User: A helix tyrosine, flanked by charged side chains and a neighbouring strand, marks this site on a BolA family transcriptional regulator from Pseudomonadota. The binder is an antibody Fv.

Target: MSVIISAQAMDAALRQRLAPTRLEVIDESYQHAGHAGANDSGVGTHFRVRIAGPAFDGKTRVARHRLVYDALQDFIDQGVHAIAIEVL

Starting binder: VH: QVQLVQSGAEVKKPGASVKVSCKASGYTFKKYITNWMRQAPGQGLEWMGWIRSNNGSTTYADKFQGRVTFTLDTSISTAYMELSRLRSDDTAVYYCARTGNFFIFEMDYWGQGTLVTVSS VL: DVVMTQSPLSLPVTLGQPASISCRSSQSYDNEYYPIPLHWYLQKPGQSPQLLIYLVEARASGVPDRFSGSGSGTDFTLKISRVEAEDVGVYYCMQYNFGPVTFGQGTKLEIK

Expert: That is target Tyr69. Every structure and outcome here is computed rather than measured. Numbering is sequential along each chain; binder residues are marked heavy or light, and all others are the target's.

User: The first step changes heavy arginine 52 to asparagine, heavy phenylalanine 103 to leucine and light tyrosine 33 to phenylalanine. The originals, respectively, form a salt bridge with Asp77, nestle among Tyr69, Ile76 and Ile83, and lie along Ala84 to Glu86. How is the favourability of binding affected?

Expert: It is predicted to go down. No reliable pose emerges to explain why, and the starting design remains the baseline.

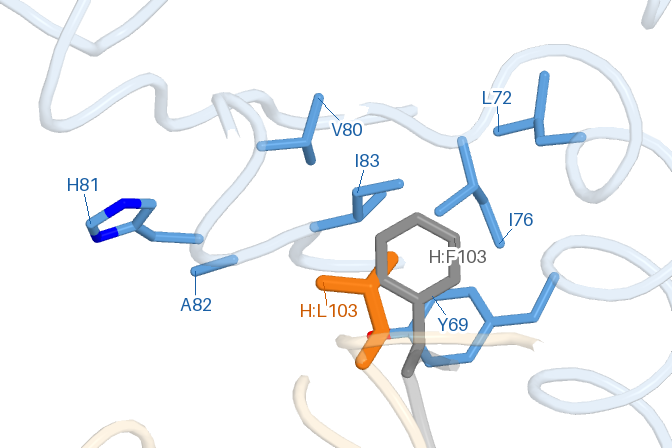
Heavy phenylalanine 103 to leucine near Tyr69, Ile76 and Ile83, with the old side chain gray, the new orange and the target blue. These views use one predicted model apiece and draw its polar contacts as dashes; the discussion ignores those that don't recur across predictions.

User: Take heavy isoleucine 104 to leucine, light tyrosine 33 to phenylalanine and light alanine 58 to leucine. The isoleucine touches Arg66 and Tyr69, the tyrosine follows the strand, and the alanine grazes Val62. True or false: variant and baseline bind about equally?

Expert: True, as modelled, so the baseline stays. Light Phe33 keeps a backbone hydrogen bond with Ile85, which needs no hydroxyl. Light Leu58 rests against Val62, perhaps offsetting heavy Leu104 leaving Arg66 and heavy Phe102 losing its backbone bond to Gln73.

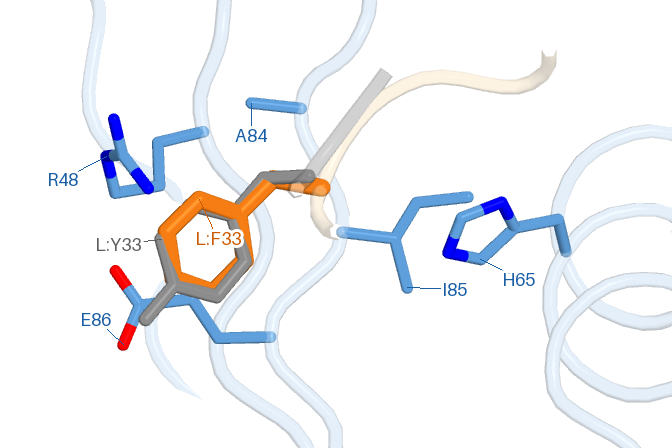
Light tyrosine 33 to phenylalanine, beside Ala84, Ile85 and Glu86.

User: Do heavy phenylalanine 102 to proline, heavy phenylalanine 103 to leucine and light phenylalanine 98 to histidine give better affinity? These rings cover Ile76, the Tyr69 patch, and His81 with Ala82.

Expert: No, poorer predicted affinity, with no dependable pose. Replacing them together may remove too much nonpolar surface.

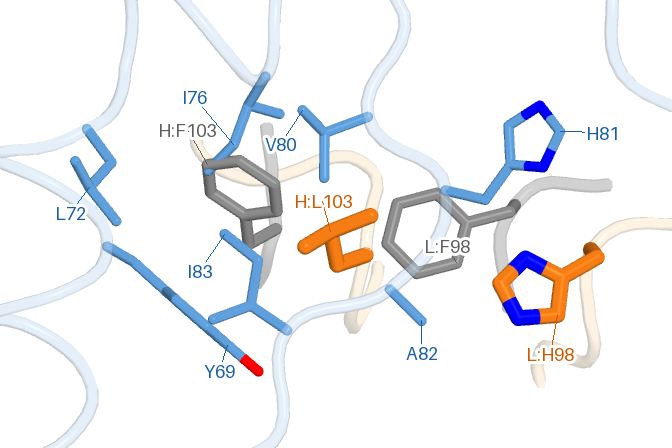
Heavy phenylalanine 103 to leucine and light phenylalanine 98 to histidine, near Tyr69 and His81.

User: Could heavy arginine 52 to asparagine, light asparagine 31 to tyrosine and light tyrosine 34 to asparagine boost binding? The originals pair with Asp77, brush Arg61 and cover Ala82 to Ala84.

Expert: No, they are expected to reduce it. The pose is uncertain, though losing a charge pair and the strand's aromatic cover could contribute.

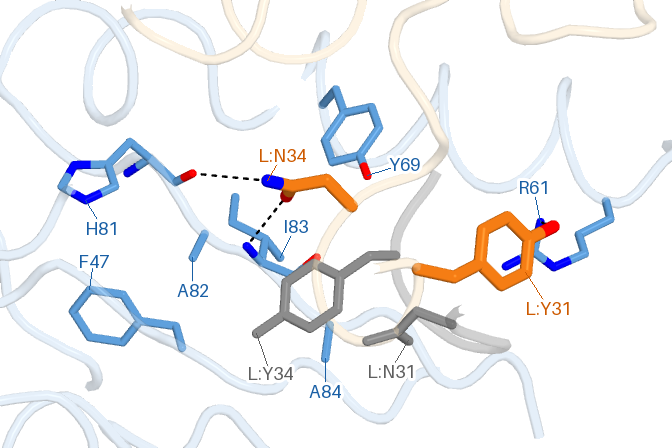
Light tyrosine 34 to asparagine and light asparagine 31 to tyrosine, near Arg61 and Ile83.

User: Predict engagement after heavy phenylalanine 103 to tryptophan, heavy glutamate 106 to glutamine, light glutamate 32 to aspartate and light tyrosine 34 to valine. Their present partners are the Tyr69 patch, Arg66, Arg61 and the strand.

Expert: Weaker engagement is predicted, without a trustworthy pose. Neutral glutamine cannot keep the Arg66 salt bridge, which is one possible cause.

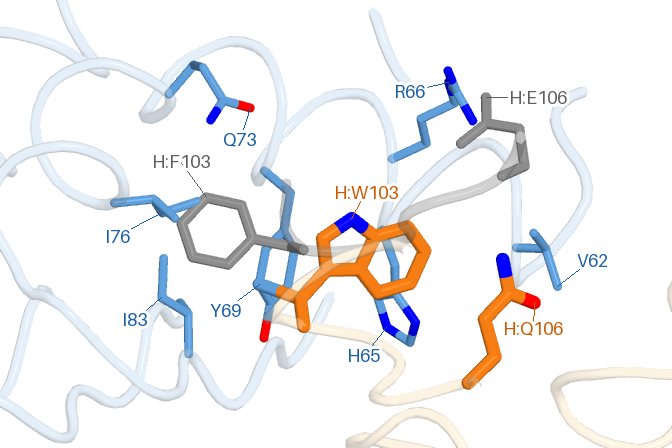
Heavy phenylalanine 103 to tryptophan and heavy glutamate 106 to glutamine, near Arg66 and Tyr69.

User: What happens with heavy isoleucine 104 to glutamine, light proline 35 to phenylalanine, light tyrosine 54 to glutamate and light leucine 55 to methionine? The first two touch Tyr69; the framework tyrosine skims Val62 and Arg66, and the leucine meets Val62.

Expert: Modelled binding gets weaker, and the contacts are unresolved. Added polarity or bulk may disturb packing around Tyr69.

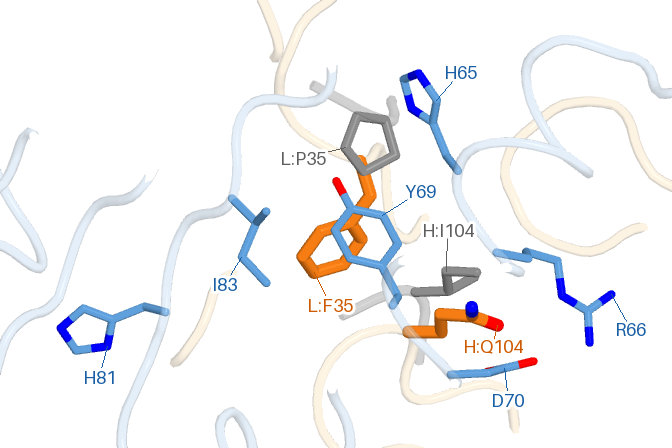
Light proline 35 to phenylalanine and heavy isoleucine 104 to glutamine, near His65 and Tyr69.

User: How does favourability respond to heavy glycine 100 to alanine, light proline 35 to arginine, light alanine 58 to phenylalanine and light phenylalanine 98 to leucine? The originals graze Gln73, contact Tyr69, graze Val62 and contact His81.

Expert: It falls in the prediction, leaving no clear pose. Light Arg35 might sit poorly beside a helix already carrying arginines.

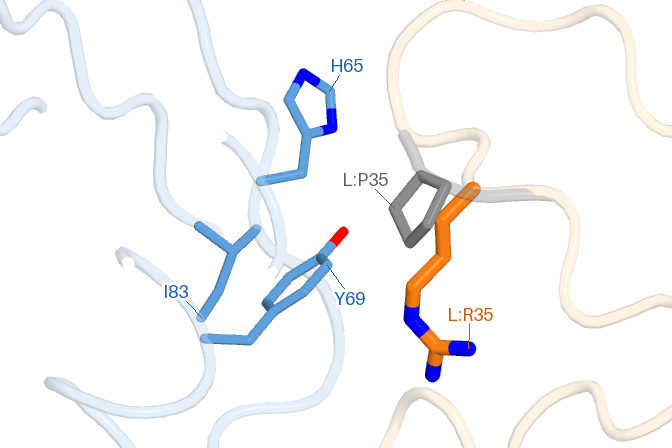
Light proline 35 to arginine, near His65, Tyr69 and Ile83.

User: Consider heavy asparagine 101 to histidine, light tyrosine 33 to methionine, light tyrosine 34 to valine and light tyrosine 54 to serine. The asparagine hydrogen-bonds to Asp70 and Gln73; the adjacent tyrosines line the strand, and the other skims Arg66. True or false: binding stays level?

Expert: False; the variant is predicted to bind worse. Its placement is unclear, but losing both rings along the strand could matter.

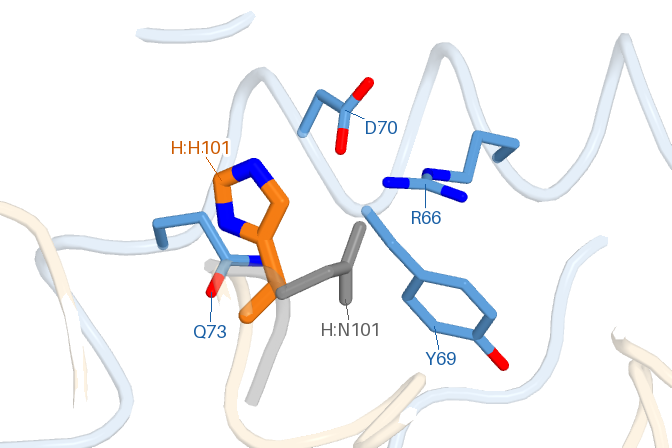
Heavy asparagine 101 to histidine, overlaid on the baseline pose near Asp70 and Gln73.

User: Is affinity better with heavy glycine 100 to arginine, heavy phenylalanine 103 to leucine, light tyrosine 33 to phenylalanine and light tyrosine 96 to phenylalanine? The first three graze Gln73, cover the Tyr69 patch and follow the strand; the fourth has no steady partner.

Expert: Yes, predicted affinity is better, and all four enter the baseline. Heavy Arg100 lies against Gln73, adds a backbone hydrogen bond there and takes over the Asp77 salt bridge from heavy Arg52. Heavy Leu103 retains Tyr69, Ile76 and Ile83, and light Phe33 holds the strand. The arginine's reach plausibly outweighs hydrogen bonds lost by heavy Asn101 and heavy Phe102, though its effect is not isolated.

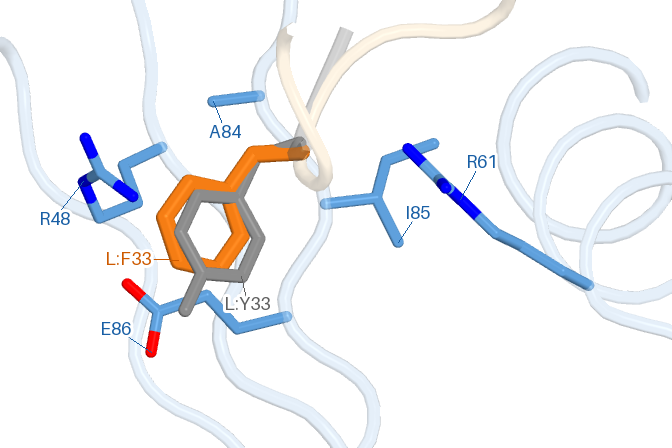
Light tyrosine 33 to phenylalanine, near Arg48, Ile85 and Glu86.

User: Could heavy arginine 100 to lysine, heavy asparagine 101 to leucine, heavy glutamate 106 to glutamine and light phenylalanine 33 to arginine boost binding? They currently engage Asp77, Gln73, Arg66 and the strand.

Expert: No, a large reduction is predicted, with no credible pose. Disturbing several polar contacts while adding positive charge near Arg48 may be responsible.

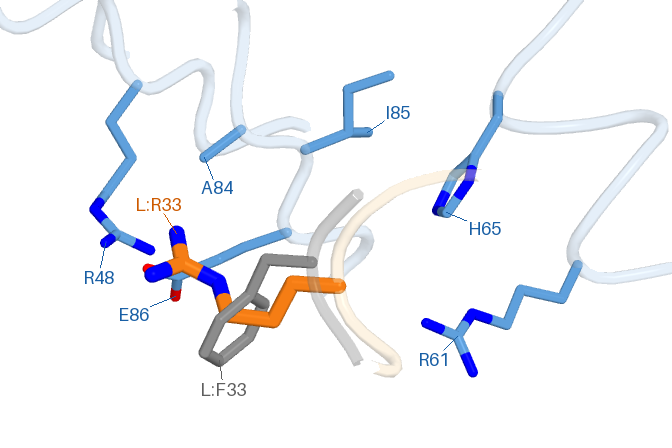
Light phenylalanine 33 to arginine, overlaid on the baseline pose near Arg48 and Glu86.

User: Predict the consequence of heavy isoleucine 104 to leucine, light proline 35 to isoleucine, light alanine 58 to leucine and light phenylalanine 98 to aspartate. The originals meet Arg66 and Tyr69, meet His65 and Tyr69, graze Val62 and cover His81.

Expert: Stronger engagement is expected, and this becomes the baseline. Heavy Leu104 and light Ile35 keep those partners, light Leu58 settles against Val62, and light Asp98 only brushes His81. Heavy Arg52 gains a hydrogen bond to Asp77's backbone. Fuller helix packing may help, but both leucines appeared in the level second step, so the other changes or the new background probably matter.

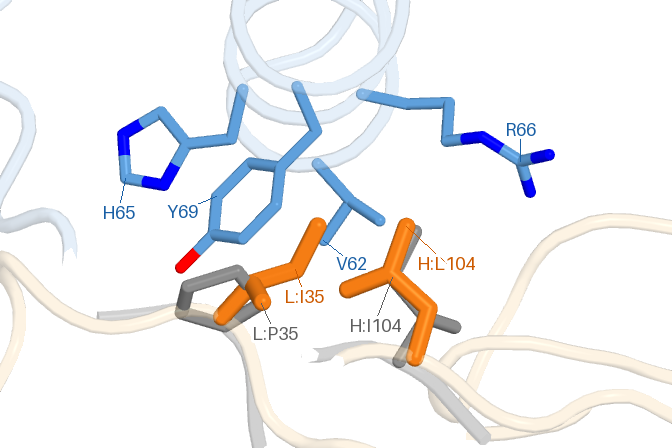
Light proline 35 to isoleucine and heavy isoleucine 104 to leucine, near His65, Arg66 and Tyr69.

User: What happens with heavy threonine 34 to isoleucine, heavy arginine 52 to asparagine, heavy phenylalanine 102 to isoleucine and light aspartate 98 to glutamine? The threonine lacks steady contact, the arginine bonds to Asp77, the ring covers Ile76 and Asp77, and the aspartate brushes His81.

Expert: Computed binding weakens. Heavy Ile102 scarcely reaches Ile76, and the other replacements hold nothing steadily. The smaller side chains at heavy 52 and 102 probably fall short of the helix end.

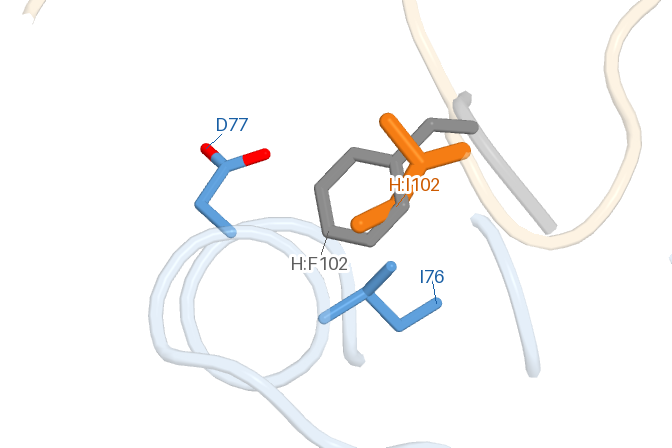
Heavy phenylalanine 102 to isoleucine, beside Ile76 and Asp77.

User: How is favourability affected by heavy arginine 100 to glycine, light phenylalanine 33 to isoleucine, light isoleucine 35 to leucine and light glutamate 57 to aspartate? Their partners include Asp77, the strand, Tyr69 and Val62.

Expert: It is predicted to drop sharply. No pose is convincing, although glycine necessarily forfeits the Asp77 salt bridge, a plausible contributor.

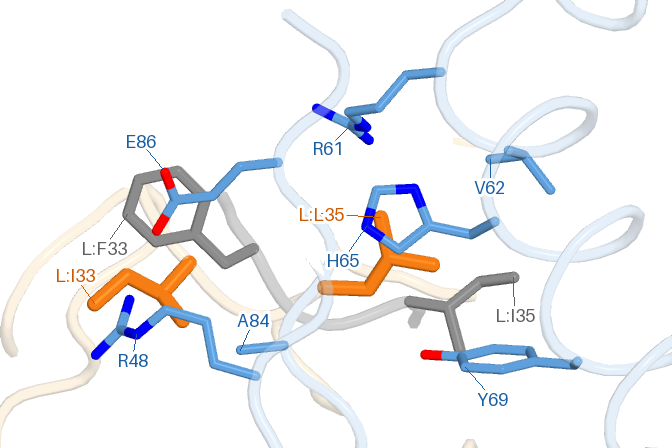
Light phenylalanine 33 to isoleucine and light isoleucine 35 to leucine, near Tyr69 and Ala84.

User: Take heavy arginine 100 to isoleucine, light phenylalanine 33 to tyrosine, light isoleucine 35 to proline and light proline 37 to alanine. The first three engage Asp77, the strand and Tyr69; the fourth has no regular partner. True or false: binding matches the baseline?

Expert: False; predicted binding is far worse. Light Tyr33 and light Pro35 preserve their positions' contacts and light Ala37 makes none, while heavy Ile100 merely skims Arg66 and Gln73. That points to the lost salt bridge, without isolating it.

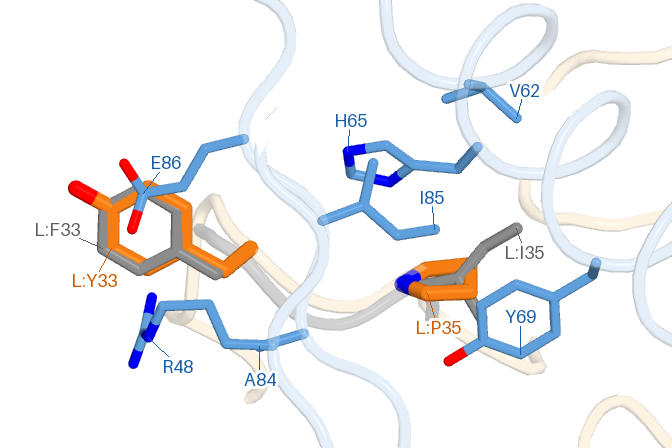
Light phenylalanine 33 to tyrosine and light isoleucine 35 to proline, near Tyr69 and Ile85.

User: Do heavy arginine 52 to tyrosine, heavy leucine 103 to isoleucine and light aspartate 98 to methionine improve affinity? The arginine bonds to Asp77's backbone, the leucine meets Tyr69, Ile76 and His81, and the aspartate brushes His81.

Expert: No, modelled affinity is poorer. Heavy Ile103 adds Ile83 and light Met98 leans on His81, but heavy Tyr52 hardly reaches Asp77. The extra packing apparently cannot replace the hydrogen bond.

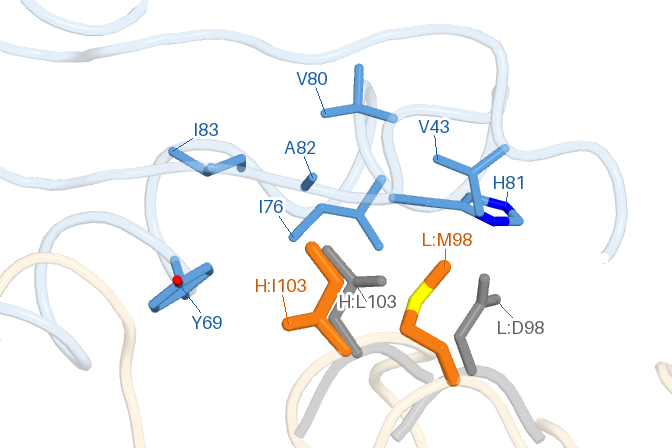
Heavy leucine 103 to isoleucine and light aspartate 98 to methionine, near Tyr69, His81 and Ile83.

User: Could light asparagine 31 to serine, light isoleucine 36 to alanine and light valine 56 to isoleucine boost binding? None steadily touches the target.

Expert: Yes, a boost is predicted, and all three are kept. Only light Ser31 even grazes the target, at Arg61, so direct contacts explain little. Nearby, light Phe33 gains Arg48, light Tyr34 gains a backbone hydrogen bond to Arg61, and light Leu58 gains Arg66, suggesting that the loops settle differently.

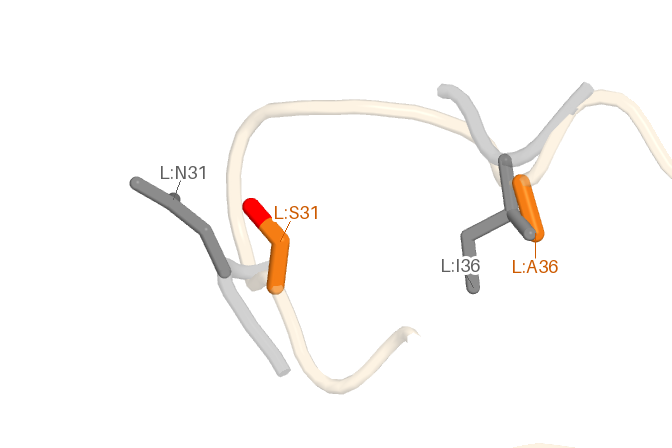
Light asparagine 31 to serine and light isoleucine 36 to alanine, with no target residue close enough to draw.

User: Which design comes out best, and what does this target want?

Expert: This latest baseline, predicted to bind far better than the start, with moderate confidence in its interface: VH: QVQLVQSGAEVKKPGASVKVSCKASGYTFKKYITNWMRQAPGQGLEWMGWIRSNNGSTTYADKFQGRVTFTLDTSISTAYMELSRLRSDDTAVYYCARTRNFLLFEMDYWGQGTLVTVSS VL: DVVMTQSPLSLPVTLGQPASISCRSSQSYDSEFYIAPLHWYLQKPGQSPQLLIYLIELRASGVPDRFSGSGSGTDFTLKISRVEAEDVGVYYCMQFNDGPVTFGQGTKLEIK

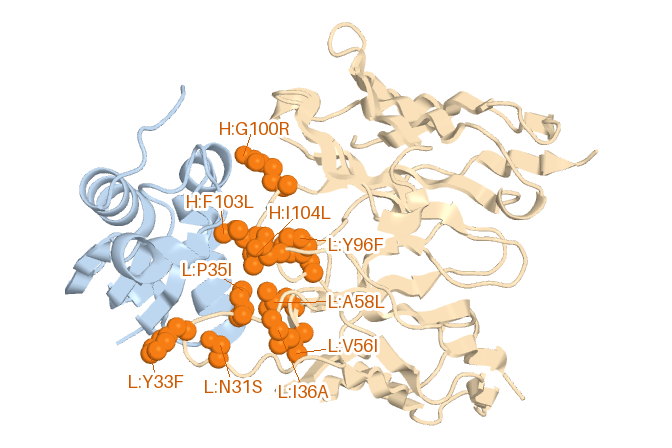
The final complex, with the target pale blue, the binder pale orange and changed side chains as orange spheres.

The predictions favor a nonpolar centre: leucines at heavy 103 and 104 and isoleucine at light 35 around Tyr69, with light Leu58 over Val62. Around it they favor complementary polar partners: heavy Arg100 and heavy Arg52 for Asp77, heavy Asn101 for Gln73, heavy Glu106 for Arg66, and light Asp98, which now hydrogen-bonds to His81. Along the strand they favor aromatic rings at light 33 and 34, with the backbone bond to Ile85 intact.

They argue against removing those arginines or rings, neutralising heavy Glu106, or placing phenylalanine or arginine at light 35. Because every step combines changes, these preferences remain inferences.